The target is elongation factor Ts from Candidatus Giovannonibacteria, possibly a single domain of it.

Target sequence: MTVSADSVKRLRELTGASVALCKKALEEAEGDTDKAIALLQKSSEAVALKKAERKTGAGVIDSYIHVNRRVGVLLELRCETDFVAKNAEFQALAHDLALHIAGMAPEDVIALMAQPYVKDPSTSIEELIKRAIGRFGEKIEVARFTRYEV

Starting nanobody, numbered sequentially along the chain: QVQLVESGGGVVQPGRSLRLSCAASGSIFRIYAMGWYRQAPGKQRELVASILVPLDIINYADSVKGRFTISRDNSKNTMYLQMNSLKPEDTAVYYCYAIATTSPGASPSDAEAYWGQGTQVTVSS

Structure prediction before any mutation:
Amino acid sequence: MTVSADSVKRLRELTGASVALCKKALEEAEGDTDKAIALLQKSSEAVALKKAERKTGAGVIDSYIHVNRRVGVLLELRCETDFVAKNAEFQALAHDLALHIAGMAPEDVIALMAQPYVKDPSTSIEELIKRAIGRFGEKIEVARFTRYEV
Amino acid sequence: QVQLVESGGGVVQPGRSLRLSCAASGSIFRIYAMGWYRQAPGKQRELVASILVPLDIINYADSVKGRFTISRDNSKNTMYLQMNSLKPEDTAVYYCYAIATTSPGASPSDAEAYWGQGTQVTVSS
């Protein structure tokens, strides 16, 4: 038990992963933060693969209309249960994605997933979603969006 | 091929102001976003402010909201960070970034991230 509380807090702030996952990753990495980050990325990807076969029976619709009224986005972000759909962090993710779409104008969901996230360009949108799947423990997907511009 | 150059850092007393600049140059077709990160000694890099360029959608970290202002000069591919009421906790290397495409006719899906080398801001008495 050589993992410090400060190290776990720092890693959680960097990655958004649960306290348990951050502690496990730091223990496996023998306190090396860069190795722990890589382990968490791999773990988040593995959790996302396991969830990919699930059905998403819940979710939110969110929108963004830019102040100039010439750009608008409608986004459907889905999850498995209403507990996650009602969660404030899930709803904030949906709004952040709507804002990202407004500014980055991806052609479709495939293009969206490959884009660097405007608030953290070291992370793709796909990686952002995989981290959310890991945090919430449910399949999460962008089902569809539309963007209008006049 | 895209280069970002920060300037305007320095040493100032608490309560003073600094204005950082980030100039983007090179083979730029379109810029979609620009922003600032900072990294203090012994800490991880954190977002300070970002701007989605086509719509000027701006986001600030809570720790700087109300004190820092991000802006752009559209004609020069230059972004600014006005830092007012500086505190010792603002001491860090400040990095700019941009998300941009470099080929004419490239779609937003081809945009990539580019980073500057950083400029030091030190706030001490």
């Amino acid at each position: 038990m050589t993992v410090s509380a400060d190290s776990v807090k720092r890693l959680r702030e960097l990655t958004g992963a649960s306290v348990a996952l951050c502690k496990k990753a730091l223990e496996e990495a023998e306190g090396d933060t860069d190795k722990a980050i890589a382990l968490l990325q791999k773990s988040s990807e593995a959790v996302a693969l396991k969830k990919a076969e699930r059905k998403t029976g819940a979710g939110v619709i969110d929108s963004y209309i830019h102040v100039n009224r010439r750009v608008g986005v409608l986004l459907e972000l889905r999850c498995e249960t209403d507990f996650v759909a009602k969660n404030a962090e899930f709803q904030a993710l949906a709004h952040d994605l709507a804002l990202h779409i407004a500014g980055m104008a991806p052609e479709d969901v495939i293009a969206l997933m490959a884009q660097p996230y405007v608030k953290d360009p070291s992370t793709s949108i796909e990686e952002l979603i995989k981290r959310a799947i890991g945090r919430f423990g449910e399949k999460i997907e962008v089902a569809r969006f539309t963007r209008y511009e006049v | 091929q895209v280069q970002l150059v920060e300037s305007g850092g320095g040493v100032v007393q608490p309560g003073r102001s600094l204005r950082l600049s980030c100039a983007a140059s090179g083979s730029i077709f379109r810029i979609y976003a620009m922003g600032w990160y900072r990294q203090a000694p012994g800490k991880q890099r954190e977002l300070v402010a970002s701007i989605l360029v086509p719509l000027d959608i701006i986001n600030y970290a809570d720790s700087v909201k109300g004190r820092f202002t991000i802006s752009r000069d559209n004609s020069k591919n230059t972004m600014y960070l006005q830092m007012n009421s500086l505190k010792p906790e603002d001491t860090a290397v400040y990095y700019c970034y941009a998300i941009a495409t470099t080929s004419p006719g490239a779609s937003p899906s081809d945009a990539e991230a580019y980073w500057g080398q950083g400029t030091q801001v030190t706030v001490s008495s």

Nothing here was measured, and all structures and outcomes are computed predictions.

In the first trial, the predicted verdict on the binder replacements Leu55→Gly + Asn59→Asp + Ala111→Lys is reduced binding. In the starting design, CDR2 Leu55 packs against target His66, Val71 and Ala102 and makes a backbone hydrogen bond to His66. Binder Asn59 lies against target Lys119, while CDR3 Ala111 only grazes target Met104 and Pro116. The variant has no reliable pose. Losing the leucine side chain is a plausible cause, but the replacements cannot be separated. The starting design remains the parent.

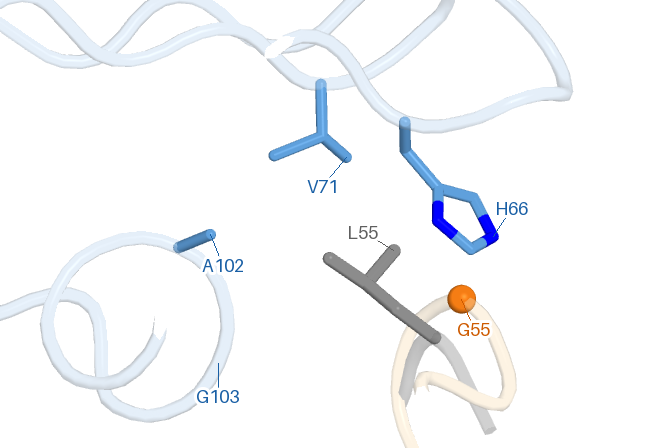
Leu55→Gly near target His66, Val71, Ala102 and Gly103, with the old side chain gray, the new one orange and target residues blue. Throughout, dashed lines are the polar contacts of just the one model drawn; the text goes by what most predictions agree on, which may be fewer bonds.

Against the parent, the Thr102→Arg variant wins on predicted affinity. Neither side chain at this CDR3 position touches the target consistently. A salt bridge appears elsewhere, between framework Arg45 and target Asp120, so the benefit may be indirect. This variant becomes the parent.

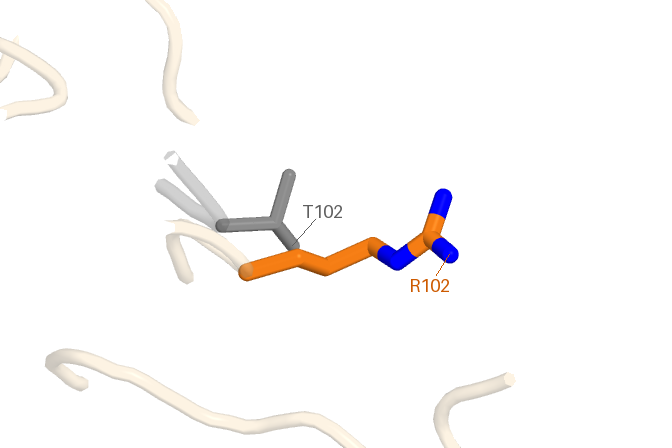
Thr102→Arg, with no target residue close enough to draw.

Predicted binding to the target under Ile99→Phe is severely impaired. Ile99, in CDR3, sits against a hydrophobic patch formed by target Met104, Pro116, Val118 and Pro121. With phenylalanine, the binder cannot be placed with confidence. The ring is nonpolar too, so its bulk and rigid shape are the likelier problem. Ile99 stays.

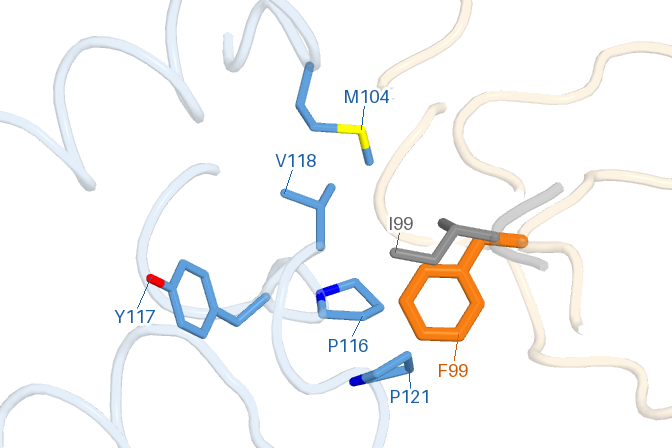
Ile99→Phe beside target Met104, Pro116, Val118 and Pro121.

The computed verdict on Leu55→Phe is reduced binding. The ring keeps leucine's packing against target His66, Val71 and Ala102 and adds Gly103, but the backbone hydrogen bond to His66 disappears. The wider contact apparently does not make up for a poorer fit, and the parent is kept.

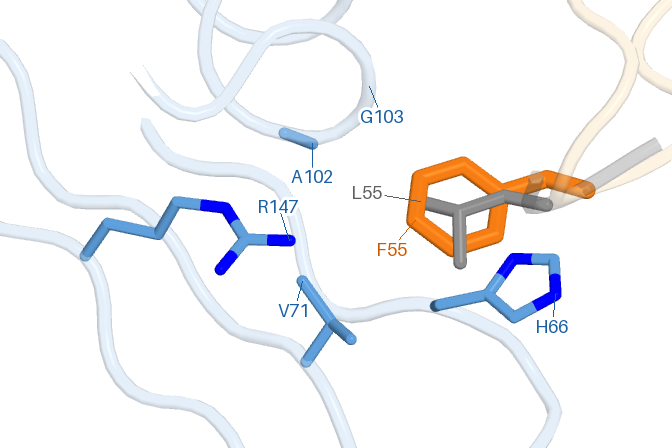
Leu55→Phe beside target His66, Val71, Ala102 and Gly103.

Against the parent, the Leu52→Met + Ile58→Thr + Ser103→Gly variant wins on modelled affinity. In CDR2, Met52 retains leucine's contacts with target Gly103 and Val118 and also reaches Leu99 and His100 on the target helix. Binder positions 58 and 103 make no lasting contact before or after. Meanwhile, binder Arg45 loses its salt bridge to target Asp120 and a hydrogen bond to Ser122, and binder Leu55 leaves target Ala102. Methionine's flexible reach may explain the gain, although it is not tested alone. All three replacements are carried forward.

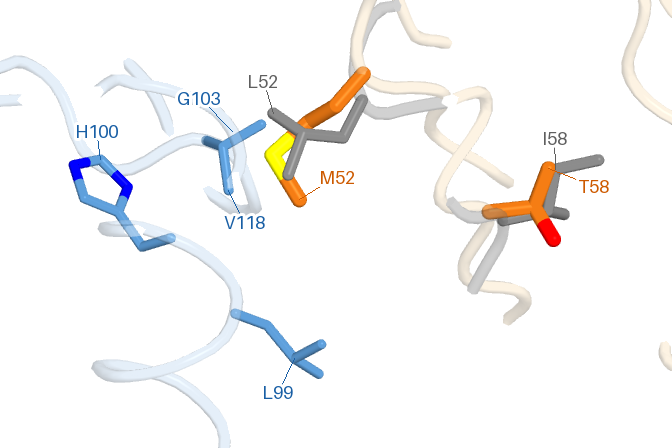
Leu52→Met and Ile58→Thr, with target Leu99, His100, Gly103 and Val118.

Binding under Ile57→Ser + Tyr97→Phe is predicted to be severely impaired. In the parent, CDR2 Ile57 packs against target Tyr64, and CDR3 Tyr97 hydrogen-bonds to the backbone of target Val118 while resting on Pro121. The variant, which has no dependable pose, gives up both a hydrophobic side chain and the tyrosine hydroxyl. Either loss could be responsible, and neither replacement is kept.

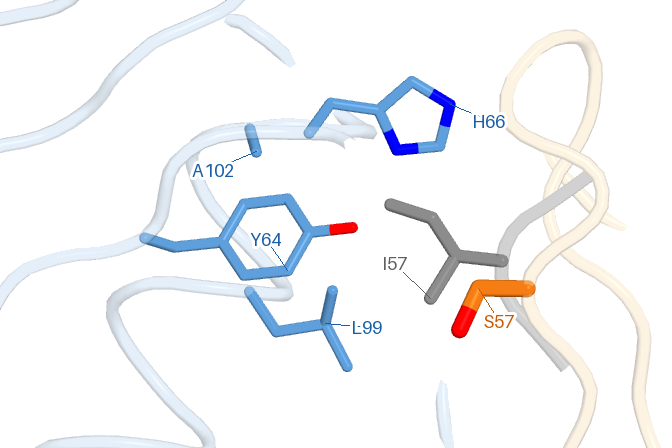
Ile57→Ser near target Tyr64, His66, Leu99 and Ala102.

The predicted verdict on Ser109→Glu is essentially unchanged binding. Both side chains at this CDR3 position touch target Ala111, and the new carboxylate finds no charged partner. The parent keeps Ser109.

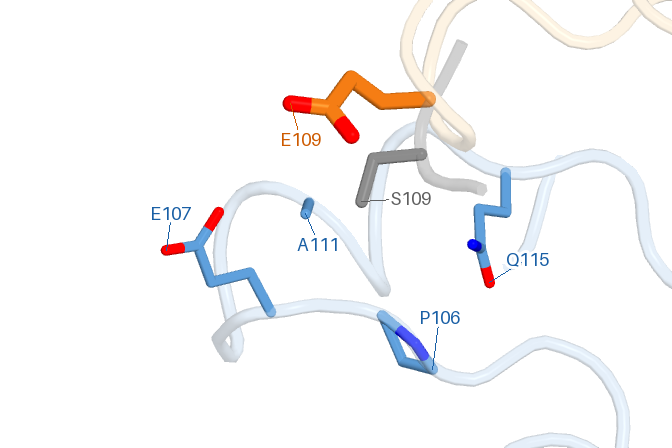
Ser109→Glu near target Pro106, Glu107, Ala111 and Gln115.

Against the parent, the Ile99→Tyr variant loses heavily on predicted affinity. Isoleucine's packing against target Met104, Pro116, Val118 and Pro121 again gives way to an uncertain pose. Since phenylalanine has the same effect without a hydroxyl, the patch probably lacks room for an aromatic ring. The replacement is dropped.

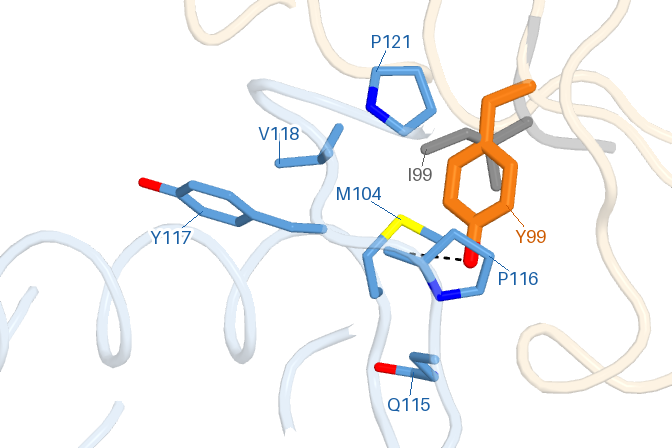
Ile99→Tyr beside target Met104, Pro116, Val118 and Pro121.

Modelled binding under Ser50→Asp + Ala111→Gly is severely impaired. In the parent, CDR2 Ser50 only brushes target Val118, and binder Ala111 scarcely meets target Met104 and Pro116. No reliable pose emerges for the variant. A charge beside the nonpolar valine could be costly, and glycine could loosen CDR3, but such faint contacts settle neither possibility. The parent stands.

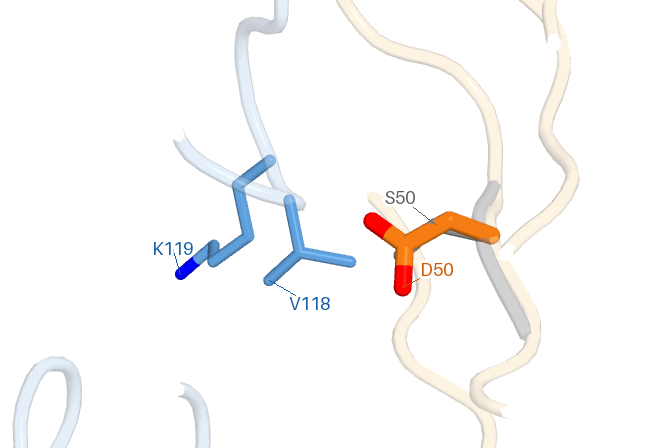
Ser50→Asp near target Val118 and Lys119, with the variant laid onto the earlier design's pose.

The computed verdict on Leu55→Phe + Ile99→Thr + Pro108→Gly is reduced binding. Phe55 spreads over target Tyr64, His66, Val71, Leu99, Ala102 and Gly103, again without the backbone hydrogen bond. The smaller, more polar Thr99 keeps target Met104 but loses Pro116, Val118 and Pro121. In CDR3, Gly108 trades proline's contact with target Ala105 for a backbone hydrogen bond to Gln115. Binder Tyr37 and Leu47 also lose their hold on target Lys119, as binder Ile57 does on target Tyr64. These scattered losses plausibly outweigh the gains, and nothing is carried forward.

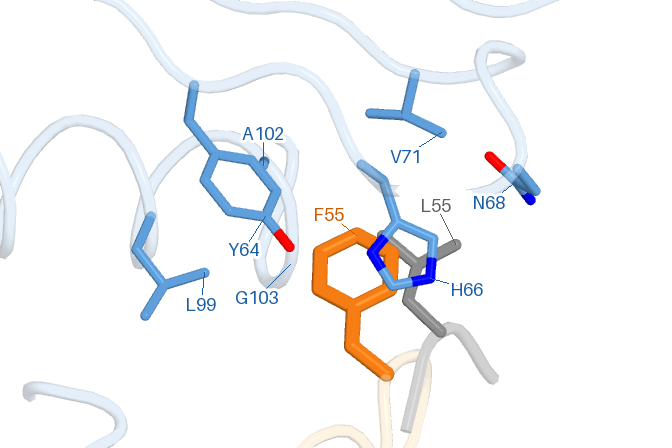
Leu55→Phe among target Tyr64, His66, Val71, Leu99, Ala102 and Gly103.

Against the parent, the Leu55→Ile variant loses on predicted affinity. Isoleucine preserves both the backbone hydrogen bond to target His66 and the packing against His66 and Val71, so the contacts do not explain the result. The position may be sensitive to where the side chain branches. Leu55 is retained.

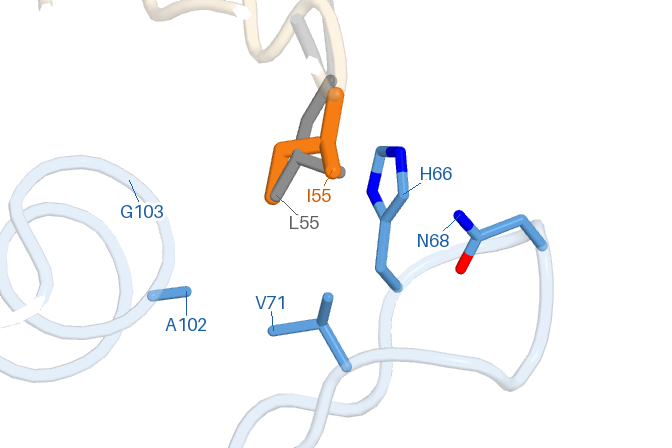
Leu55→Ile beside target His66, Val71 and Ala102.

Predicted binding under Thr101→Ala + Ser109→Arg is improved. CDR3 position 101 has no persistent contact in either form. Arg109 keeps the contact with target Ala111 and adds a salt bridge to Glu107, which the earlier glutamate could not make. Framework Tyr37 loses its hydrogen bond to target Asp120 and its packing against Pro121. The new charge pair may drive the gain, but a contribution from Ala101 cannot be excluded. Both replacements enter the parent.

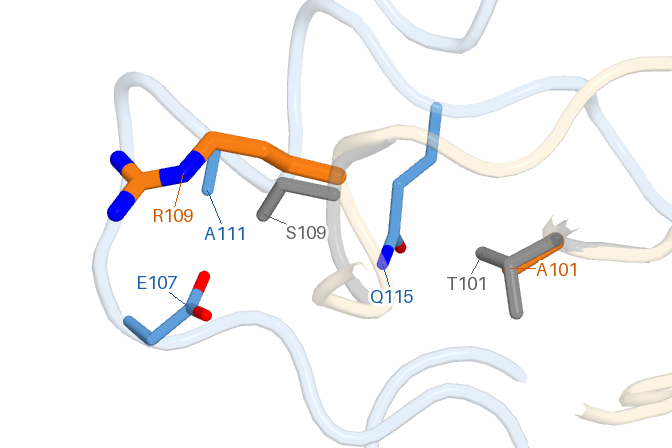
Ser109→Arg and Thr101→Ala, with target Glu107, Ala111 and Gln115 and the old binder laid onto the new pose.

The modelled verdict on Leu55→Phe in this parent is greatly reduced binding. The ring adds target Ala102 and Gly103 to His66 and Val71, and once more forfeits the backbone hydrogen bond. Binder Met52 shifts from target His100 to Leu99, and binder Ile99 gains target Met104. Because isoleucine at position 55 keeps the bond and also loses, side-chain shape probably matters as well. The parent is unchanged.

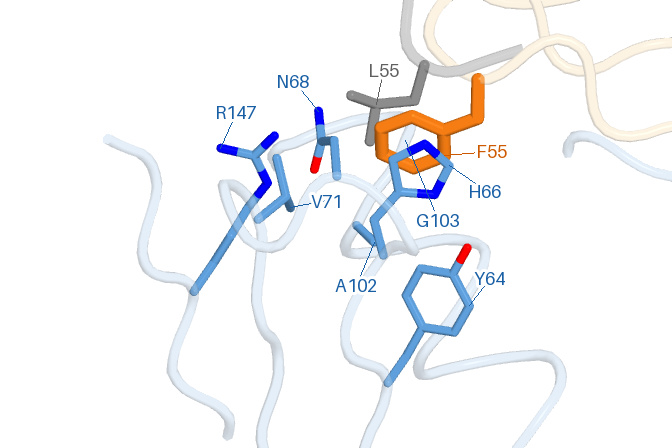
Leu55→Phe near target His66, Val71, Ala102 and Gly103.

Against the parent, the Met52→Trp variant loses on computed affinity. Methionine touches target His100, Gly103, Met104 and Val118, whereas tryptophan keeps only Val118 and turns to Leu99 and Lys119. Binder Ala33 loses target Val118, binder Leu47 loses target Lys119, and the hydrogen bond from binder Tyr37 moves from the Lys119 backbone to Asp120. Although binder Leu55 gains target Ala102 and Gly103, the bulky indole seems to disturb the grip on the target loop. Met52 stays.

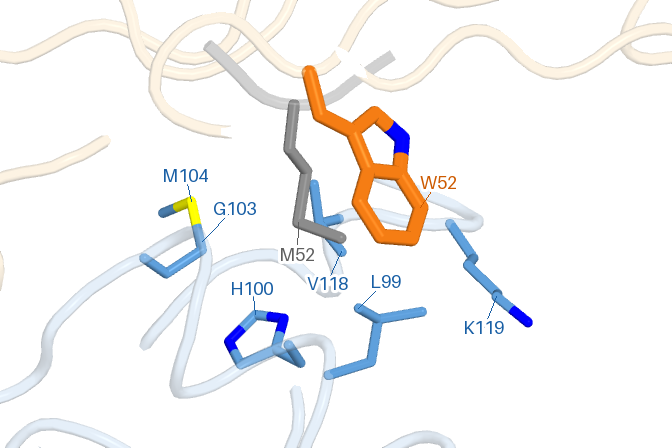
Met52→Trp among target Leu99, His100, Gly103, Met104, Val118 and Lys119.

Binding under Ala33→Gly + Ile57→Phe is predicted to be severely impaired. Glycine removes the CDR1 methyl group that packs against target Val118. Phe57 keeps target Tyr64 and Ala102 and adds His66 and Leu99. Nearby, binder Leu55 gains target Ala102 but loses its backbone hydrogen bond to His66, while binder Tyr37 gains a hydrogen bond to target Asp120. A gap beside Val118 or crowding in CDR2 could account for the loss. Both replacements are discarded.

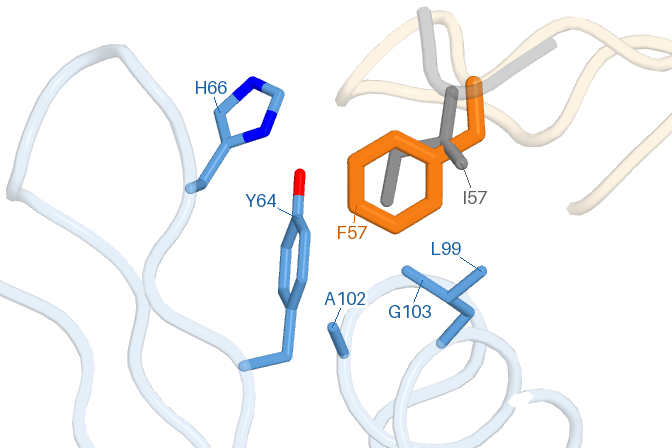
Ile57→Phe beside target Tyr64, His66, Leu99 and Ala102.

The predicted verdict on Pro108→Met is improved binding. In this parent, proline only skims target Met104 and Gln115, while methionine packs against both and against Pro116. Binder Met52 gains target Leu99, and binder Arg109 gains target Ala114 but loses its salt bridge to Glu107. The longer nonpolar side chain appears to fill space at the edge of the hydrophobic patch, and the salt bridge seems dispensable. This variant becomes the parent.

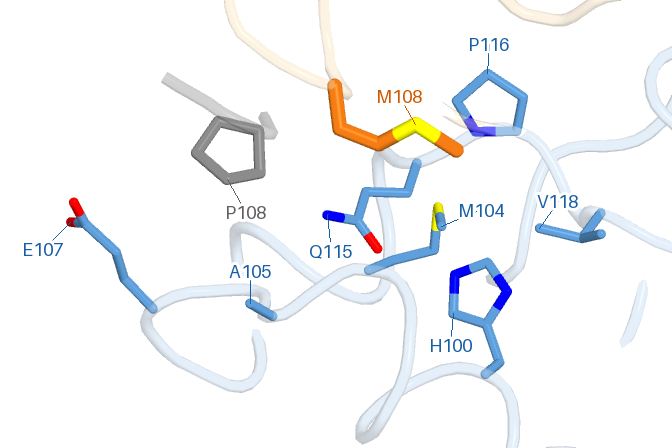
Pro108→Met beside target Met104, Gln115 and Pro116.

Against the parent, the Arg109→Met + Ala113→Phe variant loses heavily on modelled affinity. Met109 gives up arginine's packing against target Ala114 and finds no steady substitute. In CDR3, Phe113 touches target Pro121 just as alanine does, adding bulk without a new partner. These modest contact changes do not readily explain so large a loss. The parent is retained.

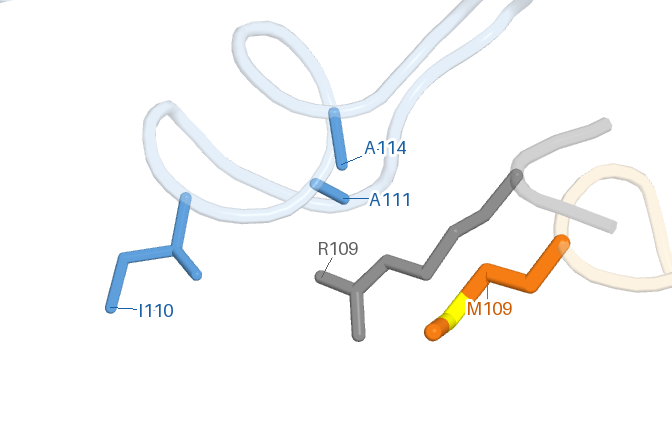
Arg109→Met near target Ile110, Ala111 and Ala114.

Predicted binding under Ile57→Asp is severely impaired. Isoleucine packs against target Tyr64, Leu99 and Ala102, and with aspartate no trustworthy pose remains. Burying a carboxylate on this largely nonpolar surface is probably costly. Ile57 is kept.

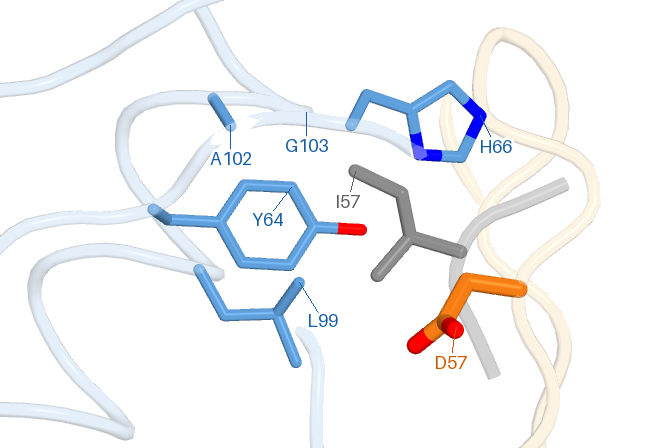
Ile57→Asp near target Tyr64, His66, Leu99 and Ala102.

The best design overall carries Leu52→Met + Ile58→Thr + Thr101→Ala + Thr102→Arg + Ser103→Gly + Pro108→Met + Ser109→Arg. It is predicted to bind far better than the starting nanobody, and its interface is modelled with confidence.

Final sequence: QVQLVESGGGVVQPGRSLRLSCAASGSIFRIYAMGWYRQAPGKQRELVASIMVPLDITNYADSVKGRFTISRDNSKNTMYLQMNSLKPEDTAVYYCYAIAARGPGASMRDAEAYWGQGTQVTVSS

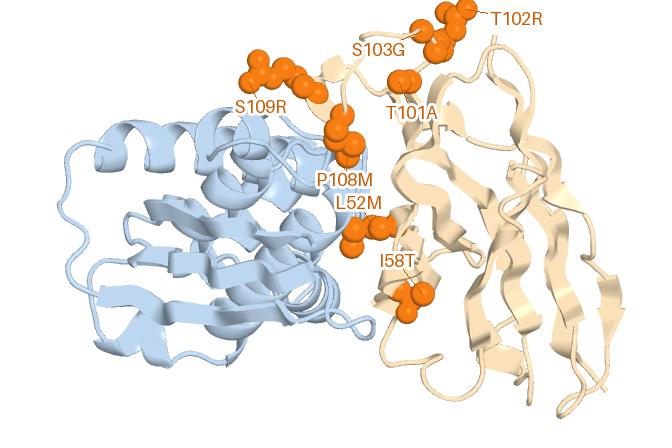
The final complex, with the target pale blue, the binder pale orange and side chains that differ from the start as orange spheres.

The predictions favor closely fitted, nonpolar coverage of the target helix around Leu99 to Met104, the neighboring Tyr64, His66 and Val71, and the loop from Gln115 to Pro121. Medium-sized aliphatic side chains do best at the core: binder Leu55 on target His66 and Val71, binder Ile57 on target Tyr64, Leu99 and Ala102, and binder Ile99 on target Val118 and Pro121. Flexible methionines suit binder positions 52 and 108, where they bridge the helix and the loop. Binder Tyr37 and Tyr97 hydrogen-bond to the backbone of target Lys119 and Val118, respectively, while binder Ala33 and Arg109 pack against target Val118 and Ala114, though none of these is tested alone.

The predictions disfavor aromatic rings at binder positions 52, 55 and 99, isoleucine at 55 and a negative charge at 57. More tentatively, since the evidence comes from combined replacements, they also disfavor serine or phenylalanine at 57, threonine at 99 and aspartate at 50. Salt bridges come and go as the design improves, so shape and hydrophobic fit appear to be the better guide.